# Shaping a nanobody against an EthD domain

The surface this nanobody covers, on a bacterial EthD domain-containing protein, is a helical ridge beside an exposed β-strand. Nothing here is measured: structures and outcomes alike come from computational prediction.

Target: MHTLMVLYGQPTDPEAFRRYYTDTHLPIAQALPGAKNLRYTLNLQGPEGAAPFIAKFEADFDSAEAMGAALASPEGEAAKADTANFATGGLEILHYAS

Starting nanobody: QVQLVETGGGLVQPGGSLKLSCAASGSIRKIFVMGWYRQAPGKQRELVATMNENGNELSEDSVKGRFTISRDNAKNTVYLQMNSLKPEDTAVYYCNAIRLDRGIENYWGQGTQVTVSS

In silico complex, binder last:
Amino acid sequence: MHTLMVLYGQPTDPEAFRRYYTDTHLPIAQALPGAKNLRYTLNLQGPEGAAPFIAKFEADFDSAEAMGAALASPEGEAAKADTANFATGGLEILHYAS
Amino acid sequence: QVQLVETGGGLVQPGGSLKLSCAASGSIRKIFVMGWYRQAPGKQRELVATMNENGNELSEDSVKGRFTISRDNAKNTVYLQMNSLKPEDTAVYYCNAIRLDRGIENYWGQGTQVTVSS
């Protein structure tokens, strides 16, 4: 198993981020081929209440190769391109063996 | 152009069940993701459950184990089986469909009311 993780930085408009992410981006991310056990949160917290990130997305794949193929697919490219519509605080794409 | 028609909403007692149905009509092109959202009075619309064409699903934690999404690709239809309904599930439930083959096309139904009350 291999896990994709995306962390989204604090945006200029958190309410707009949460609405767009839920209504539009998550369904687009759902289209990733081979993605399993999709999960997310919009409620990240730091030890002092504030966090450097607003949201986390994770998905599992059978292998790192399967994850790479998904990200390079038309569906993966569409998901990456869509981040320009809401991710004003940027994002970090991470992955790990799971 | 895709049209989405929801059916199956209604009034039900706590602990009861409902099955929602949403059929997509219009374009023959591939619908990548179909699913359900809900909006309770005074709240933002939230994701309930979505499913891609290959059966991969995403659902909100509060409905896991109670709601089951399914999809009939031949009929371009998505279903939501809602069991163990609670008053907190009271909302308008909206069908959603996403196509990606010519850019992002996001379609919404008009919604069906689900009311859970004794």
């Amino acid at each position: 198993m291999h896990t994709l993780m995306v962390l989204y930085g604090q945006p200029t408009d958190p309410e707009a981020f949460r609405r767009y992410y839920t209504d539009t981006h998550l369904p687009i991310a759902q289209a990733l081929p081979g993605a399993k056990n999709l999960r997310y949160t919009l409620n990240l917290q730091g030890p002092e209440g504030a966090a450097p990130f607003i949201a986390k997305f994770e998905a599992d794949f059978d292998s790192a190769e399967a994850m790479g193929a998904a990200l390079a697919s038309p569906e993966g490219e569409a998901a990456k391109a869509d981040t320009a519509n809401f991710a004003t605080g940027g994002l970090e794409i991470l992955h790990y063996a799971s | 152009q895709v049209q989405l028609v929801e059916t199956g909403g209604g009034l039900v007692q706590p602990g009861g069940s409902l099955k929602l149905s949403c059929a997509a009509s219009g374009s023959i092109r591939k619908i990548f993701v179909m699913g359900w959202y809900r909006q309770a009075p005074g709240k933002q619309r939230e994701l309930v459950a979505t499913m891609n064409e290959n059966g991969n699903e995403l659902s909100e934690d509060s409905v896991k184990g109670r709601f089951t999404i399914s999809r009939d690709n031949a009929k371009n239809t998505v279903y939501l089986q809602m069991n163990s309904l609670k008053p907190e599930d009271t909302a308008v439930y909206y069908c959603n469909a996403i196509r990606l083959d010519r850019g992002i096309e996001n379609y919404w139904g008009q919604g069906t009311q689900v009311t859970v009350s004794s």

The ridge carries target residues T22, D23, L26, P27, I28, Q30 and A31, and the strand carries L38 and Y40. Numbering runs sequentially along each chain, with no antibody scheme. Each design is built on and compared with the baseline, the best nanobody so far.

## 1. N52F

In the model, does N52F tighten or loosen the complex? It loosens it. Binder N52, in CDR2, hydrogen-bonds to the backbone of target Q30. Phenylalanine's bulky ring cannot make that bond, and the design has no reliable pose.

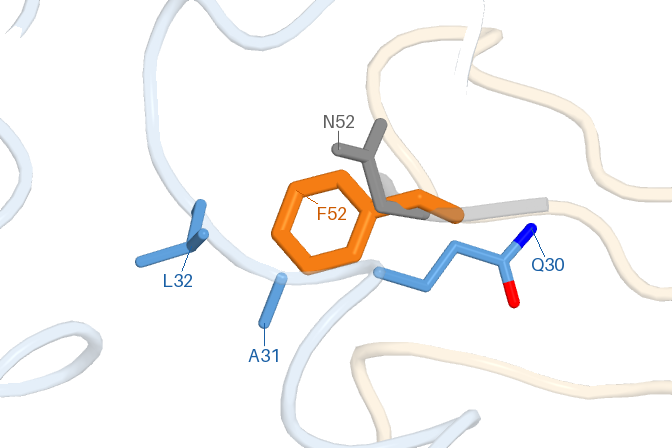
N52F near target Q30, A31 and L32, with the old side chain gray, the new one orange and target residues blue. The close-ups each come from a single predicted structure, whose polar contacts are dashed; the text goes by what most predictions agree on, which may be fewer bonds.

## 2. N56S

Is N56S predicted to be affinity-enhancing, affinity-reducing or affinity-neutral? Affinity-reducing. Binder N56, also in CDR2, bonds to target Q30 through its own backbone and to the backbone of target A35. Serine may be too small to support the loop, though the uncertain pose cannot confirm this.

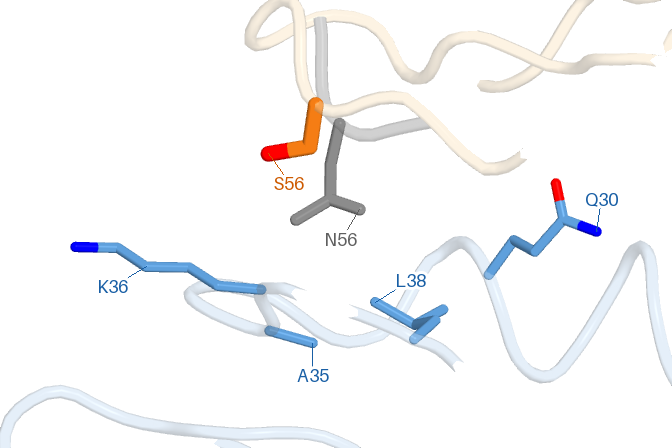
N56S near target Q30, A35 and L38.

## 3. N52Y+E57F

Does N52Y+E57F weaken or strengthen predicted binding? It weakens it. Aromatic rings replace both the amide that bonds to target Q30 and a CDR2 glutamate that only grazes it. No dependable pose emerges, and either substitution could be responsible.

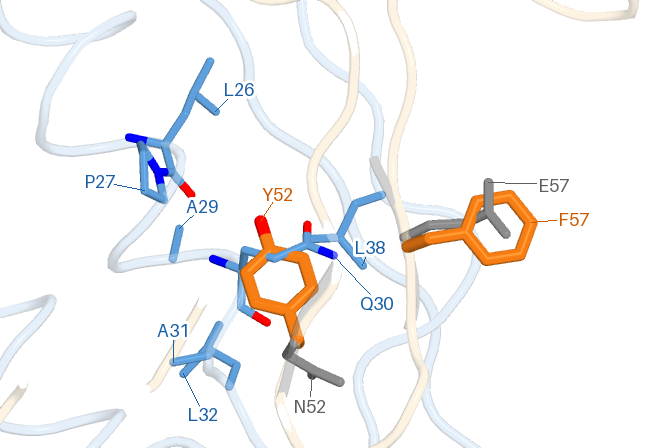
N52Y+E57F overlaid on the baseline pose, near target Q30, A31 and L38.

## 4. E57W

Does E57W help, hurt or do neither in the model? It hurts, leaving the placement uncertain. Binder E57 hardly meets target Q30, so lost contacts explain little. A lightly engaged position evidently need not welcome a large ring.

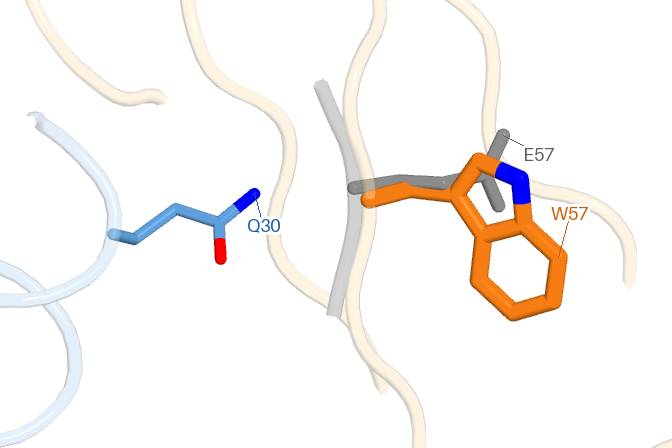
E57W beside target Q30.

## 5. F32L+I98F

Could F32L+I98F give the binder a tighter predicted hold? Yes, much tighter, and this becomes the baseline. In CDR1, F32 rests against target A31 and E75, whereas leucine finds no lasting partner. In CDR3, I98 touches target P27, and phenylalanine extends that contact to T24 and I28.

Binder L47 also shifts from target L26 to T22 and Y40, while binder L58 reaches Q30 and T50 loses its backbone bond to it. Broader ridge coverage may help, but neither substitution is tested alone.

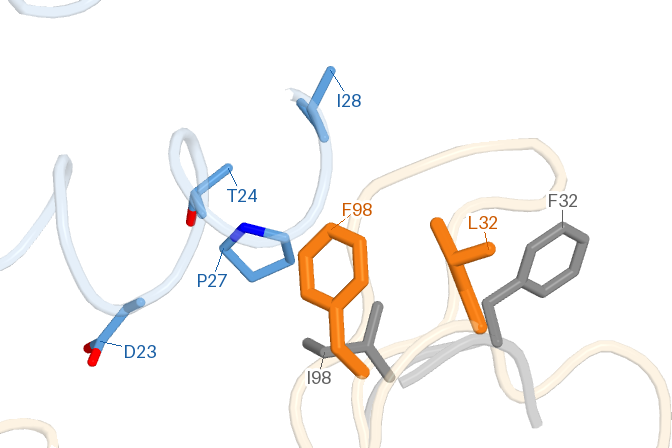
F32L+I98F near target T24, P27 and I28, with the old binder overlaid on the new pose.

## 6. I104Y

Does I104Y tighten or loosen the modelled complex? It tightens it and is carried forward. In the baseline, this CDR3 isoleucine touches target T24; tyrosine lies against I28 instead. A broad ring plausibly covers that hydrophobic side chain well.

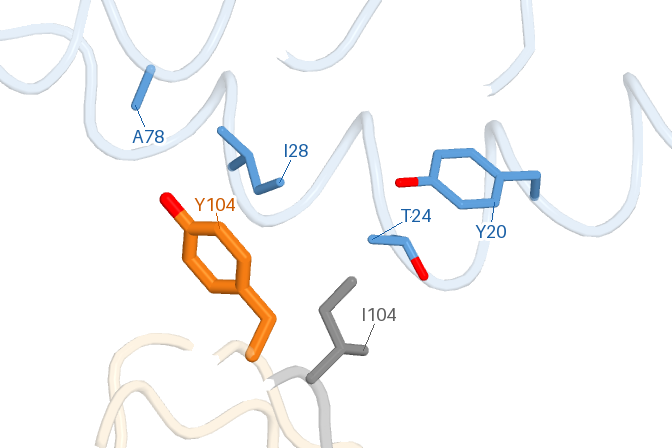
I104Y near target T24 and I28.

## 7. V33I+F98V

Is V33I+F98V expected to enhance affinity, reduce it or leave it alone? It enhances it, giving a new baseline. In CDR1, isoleucine keeps valine's contacts with target P27 and Q30, while the smaller residue 98 retains only P27.

Binder L47 trades target T22 for L26 and a backbone bond to Y40, and binder T50 recovers its backbone bond to Q30. Binder N52 loses its bond, and L58 leaves target Y40. The pair may let the nanobody seat better; a ring at 98 is clearly dispensable.

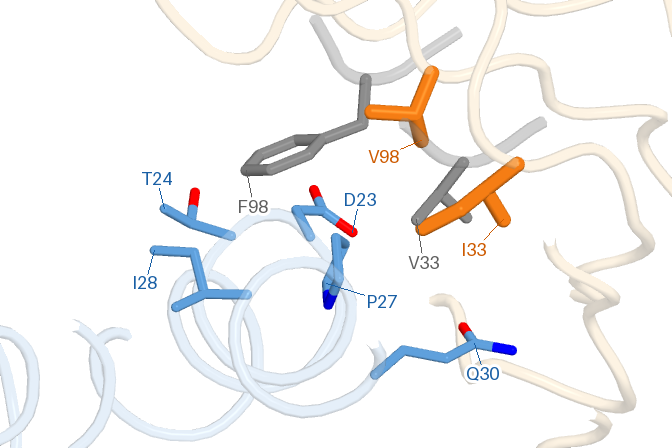
V33I+F98V near target P27, I28 and Q30.

## 8. T50H+N56M

Does T50H+N56M weaken or strengthen computed binding? It weakens it sharply, and no trustworthy pose remains. In CDR2, T50 hydrogen-bonds to target Q30, and N56 to Q30 and A35. Larger side chains may crowd this polar network, but their effects cannot be separated.

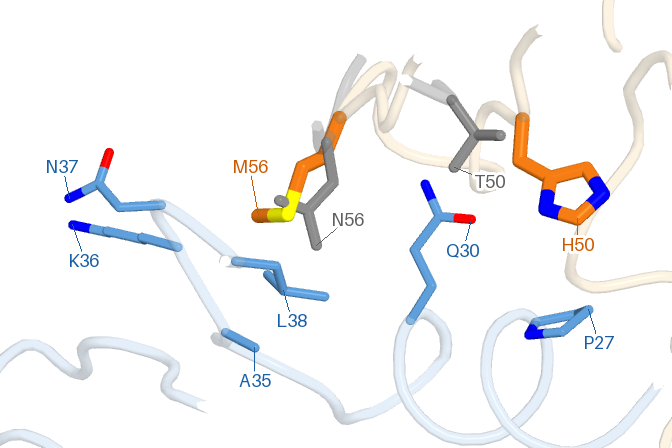
T50H+N56M near target Q30, A35 and L38.

## 9. I33W+V98G

How does I33W+V98G rate in the model: helpful, harmful or neutral? Very harmful. Tryptophan keeps target P27 but loses Q30, glycine gives up valine's contact with P27, and binder N106 loses its bond to the backbone of target D23. Added bulk at one position apparently cannot replace a side chain at the other.

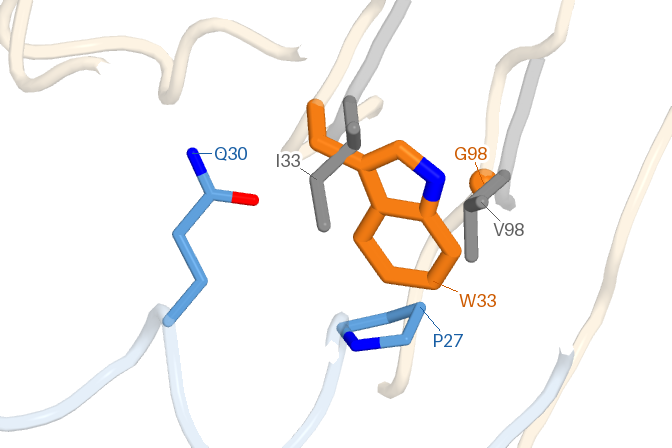
I33W+V98G near target P27 and Q30.

## 10. N56I

Could N56I tighten the predicted hold? No, it stays similar, and the baseline stands. Isoleucine keeps the backbone bond to target Q30 but drops the bond to A35, which therefore seems expendable. Elsewhere, binder N52 re-engages Q30 and L47 reaches T22, while V98 leaves P27.

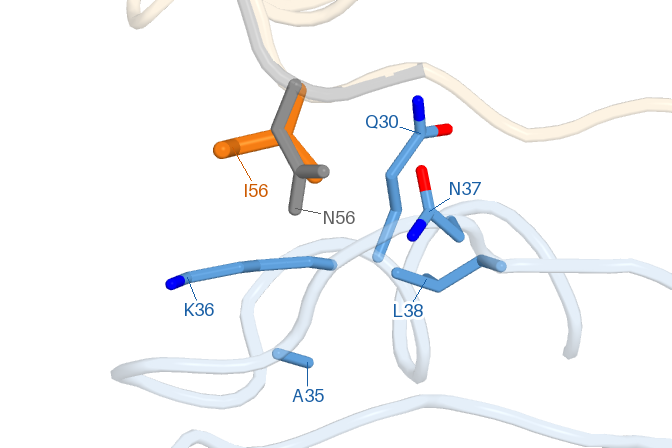
N56I near target Q30, A35 and L38.

## 11. L58F+V98M

In the model, does L58F+V98M tighten or loosen the complex? It loosens it greatly, with no reliable pose. Binder L58, in CDR2, nestles among target L26, Q30 and L38, between ridge and strand, while V98 touches P27. Both replacements are larger, and either might fit poorly.

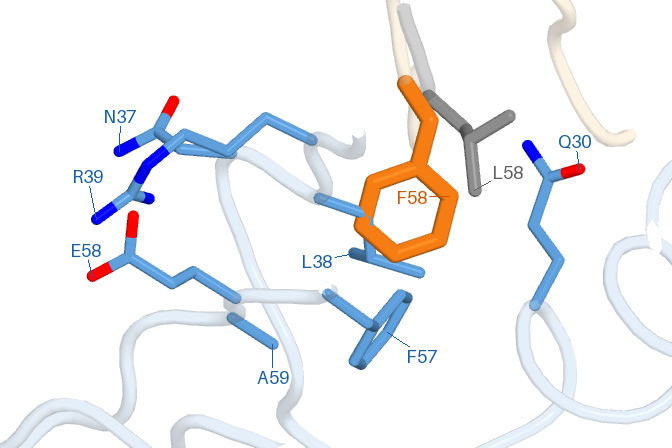
L58F overlaid on the baseline pose, near target Q30, L38 and F57.

## 12. L58I

Which predicted category fits L58I: affinity-enhancing, affinity-reducing or affinity-neutral? Strongly affinity-reducing, with no dependable pose. Isoleucine matches leucine in size and greasiness but branches closer to the backbone. The niche between target L26 and L38 therefore seems to select for shape.

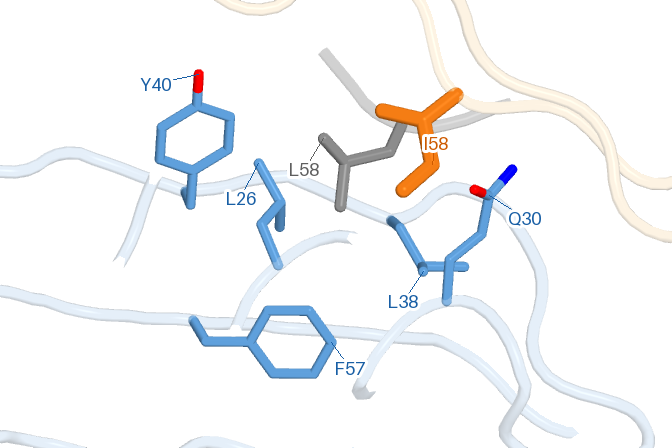
L58I near target L26, Q30 and L38.

## 13. I33M+S59I

Does I33M+S59I weaken or strengthen modelled binding? It weakens it severely, and the pose becomes uncertain. Binder I33 covers target P27 and Q30, while S59, in CDR2, pairs backbone to backbone with target L38 and Y40. Flexible methionine might pack less snugly, or isoleucine might disturb that pairing.

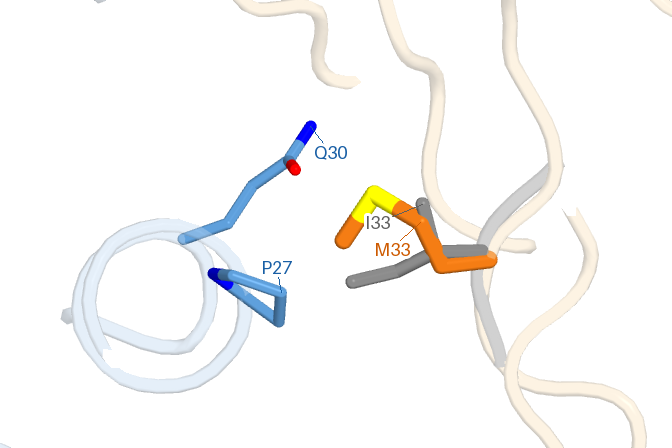
I33M overlaid on the baseline pose, near target P27 and Q30.

## 14. L58K+S59Y

Is L58K+S59Y predicted to help, hurt or be neutral? It hurts badly, and the model cannot place the binder reliably. Lysine brings charge to leucine's niche by target L26 and L38, and tyrosine adds bulk where serine pairs with the strand. Either could be costly.

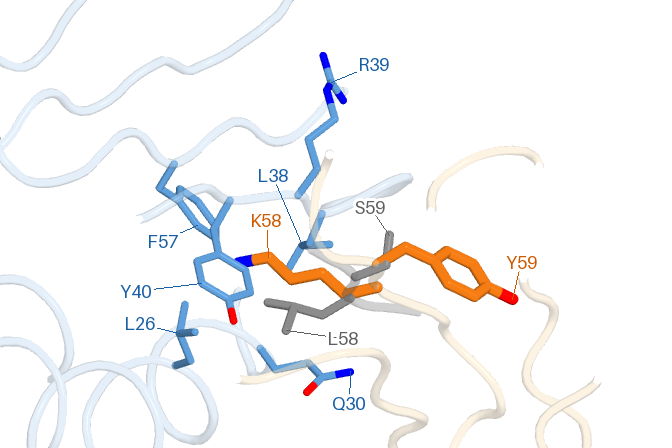
L58K+S59Y overlaid on the baseline pose, near target L26, L38 and Y40.

## 15. L58Y

Could L58Y give a tighter hold in the model? No, a far looser one, without a credible pose. This time a ring replaces leucine with no accompanying substitution, supporting the inference that the space by target L26, Q30 and L38 suits leucine's particular shape.

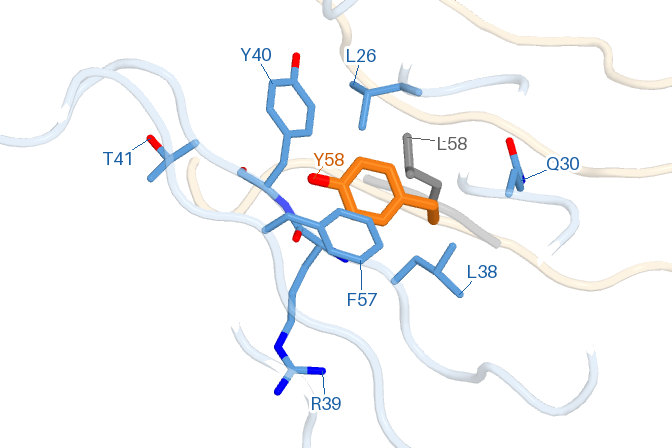
L58Y overlaid on the baseline pose, near target L26, Q30 and L38.

## 16. N52Q+Y104I

Does N52Q+Y104I tighten or loosen the computed complex? It loosens it considerably. Glutamine, like the baseline's asparagine, only skims target Q30. At binder 104, tyrosine's contacts with target P27 and I28 give way to isoleucine's with I28 and E75. Losing the ring probably matters, given design 6, though glutamine may contribute.

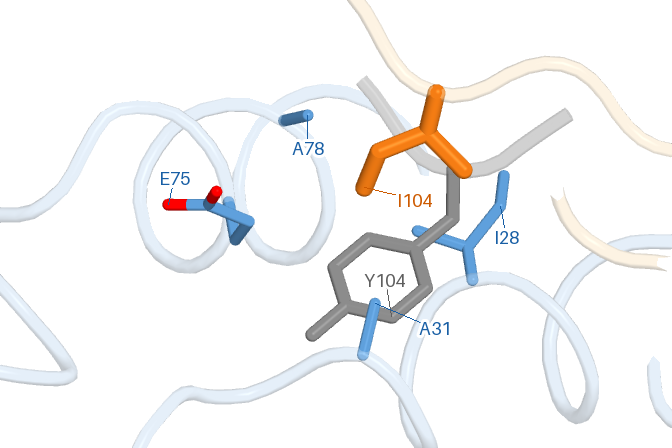
Y104I near target I28, A31 and E75, with the old binder overlaid on the new pose.

## 17. L32F+N56T

Is L32F+N56T predicted to enhance affinity, reduce it or be neutral? It enhances it and becomes the baseline. The restored phenylalanine meets target A31, where leucine had no steady partner. Threonine keeps the backbone bond to target Q30 and exchanges the A35 bond for packing against L38.

Binder N52 also bonds to and packs against Q30, although it does so in design 10 without a gain. Either substitution could supply the benefit.

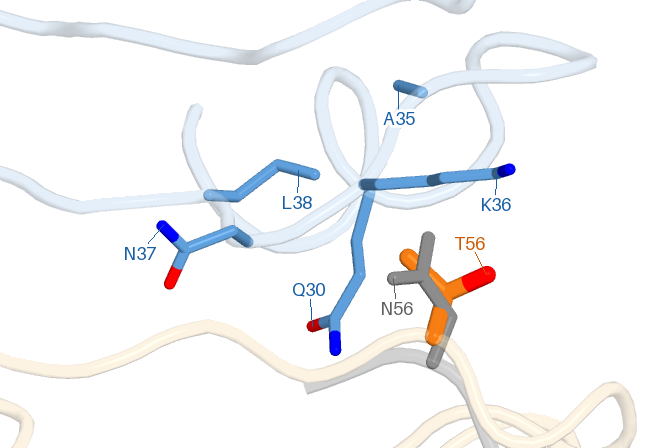
N56T near target Q30, A35 and L38.

## 18. I33R+N52Y

Does I33R+N52Y weaken or strengthen predicted binding? It weakens it greatly, leaving no convincing pose. Arginine puts charge where isoleucine covers target P27 and Q30, and tyrosine removes the amide bonded to Q30's backbone. Both plausibly clash with the local chemistry.

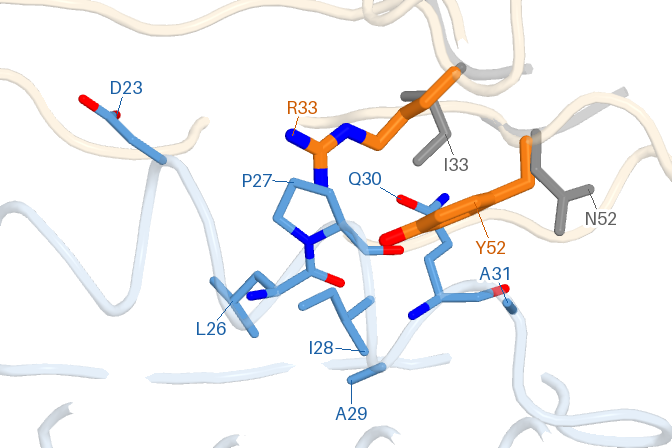
I33R+N52Y overlaid on the baseline pose, near target P27, Q30 and A31.

## What does this target want from a binder?

The best overall is design 17, which carries V33I+N56T+I98V+I104Y relative to the start. It is predicted to bind far better, with a confidently modelled interface.

Final nanobody: QVQLVETGGGLVQPGGSLKLSCAASGSIRKIFIMGWYRQAPGKQRELVATMNENGTELSEDSVKGRFTISRDNAKNTVYLQMNSLKPEDTAVYYCNAVRLDRGYENYWGQGTQVTVSS

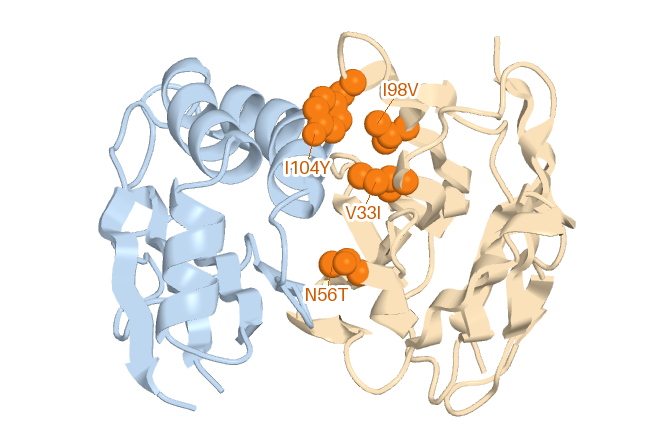
The final complex, with the target pale blue, the binder pale orange and side chains that differ from the start as orange spheres.

Along the ridge, the predictions favor hydrophobic cover: binder F32 on target A31, I33 on P27 and Q30, and Y104 on P27 and I28. Valine suffices at binder 98, although it makes no steady contact in the final model.

Around target Q30, they favor compact hydrogen-bonding residues: binder T50, N52 and T56. At 56, β-branched threonine and isoleucine are both accommodated, whereas serine fares worse. Toward the strand, they favor leucine at binder 58 and backbone pairing from E57, S59 and D61 to target L38 and Y40.

The framework contacts go untested by substitution. They include binder Y37 on target T22, L47 on L26 and Y40, and salt bridges from binder R45 to target D23 and binder D61 to target K56.

The predictions argue against aromatic rings at binder 52 and 57 and against replacing L58, even with isoleucine. Bulky, long or charged replacements at 33, and larger residues at 50 and 59, also look unfavorable, though that evidence comes only from paired substitutions.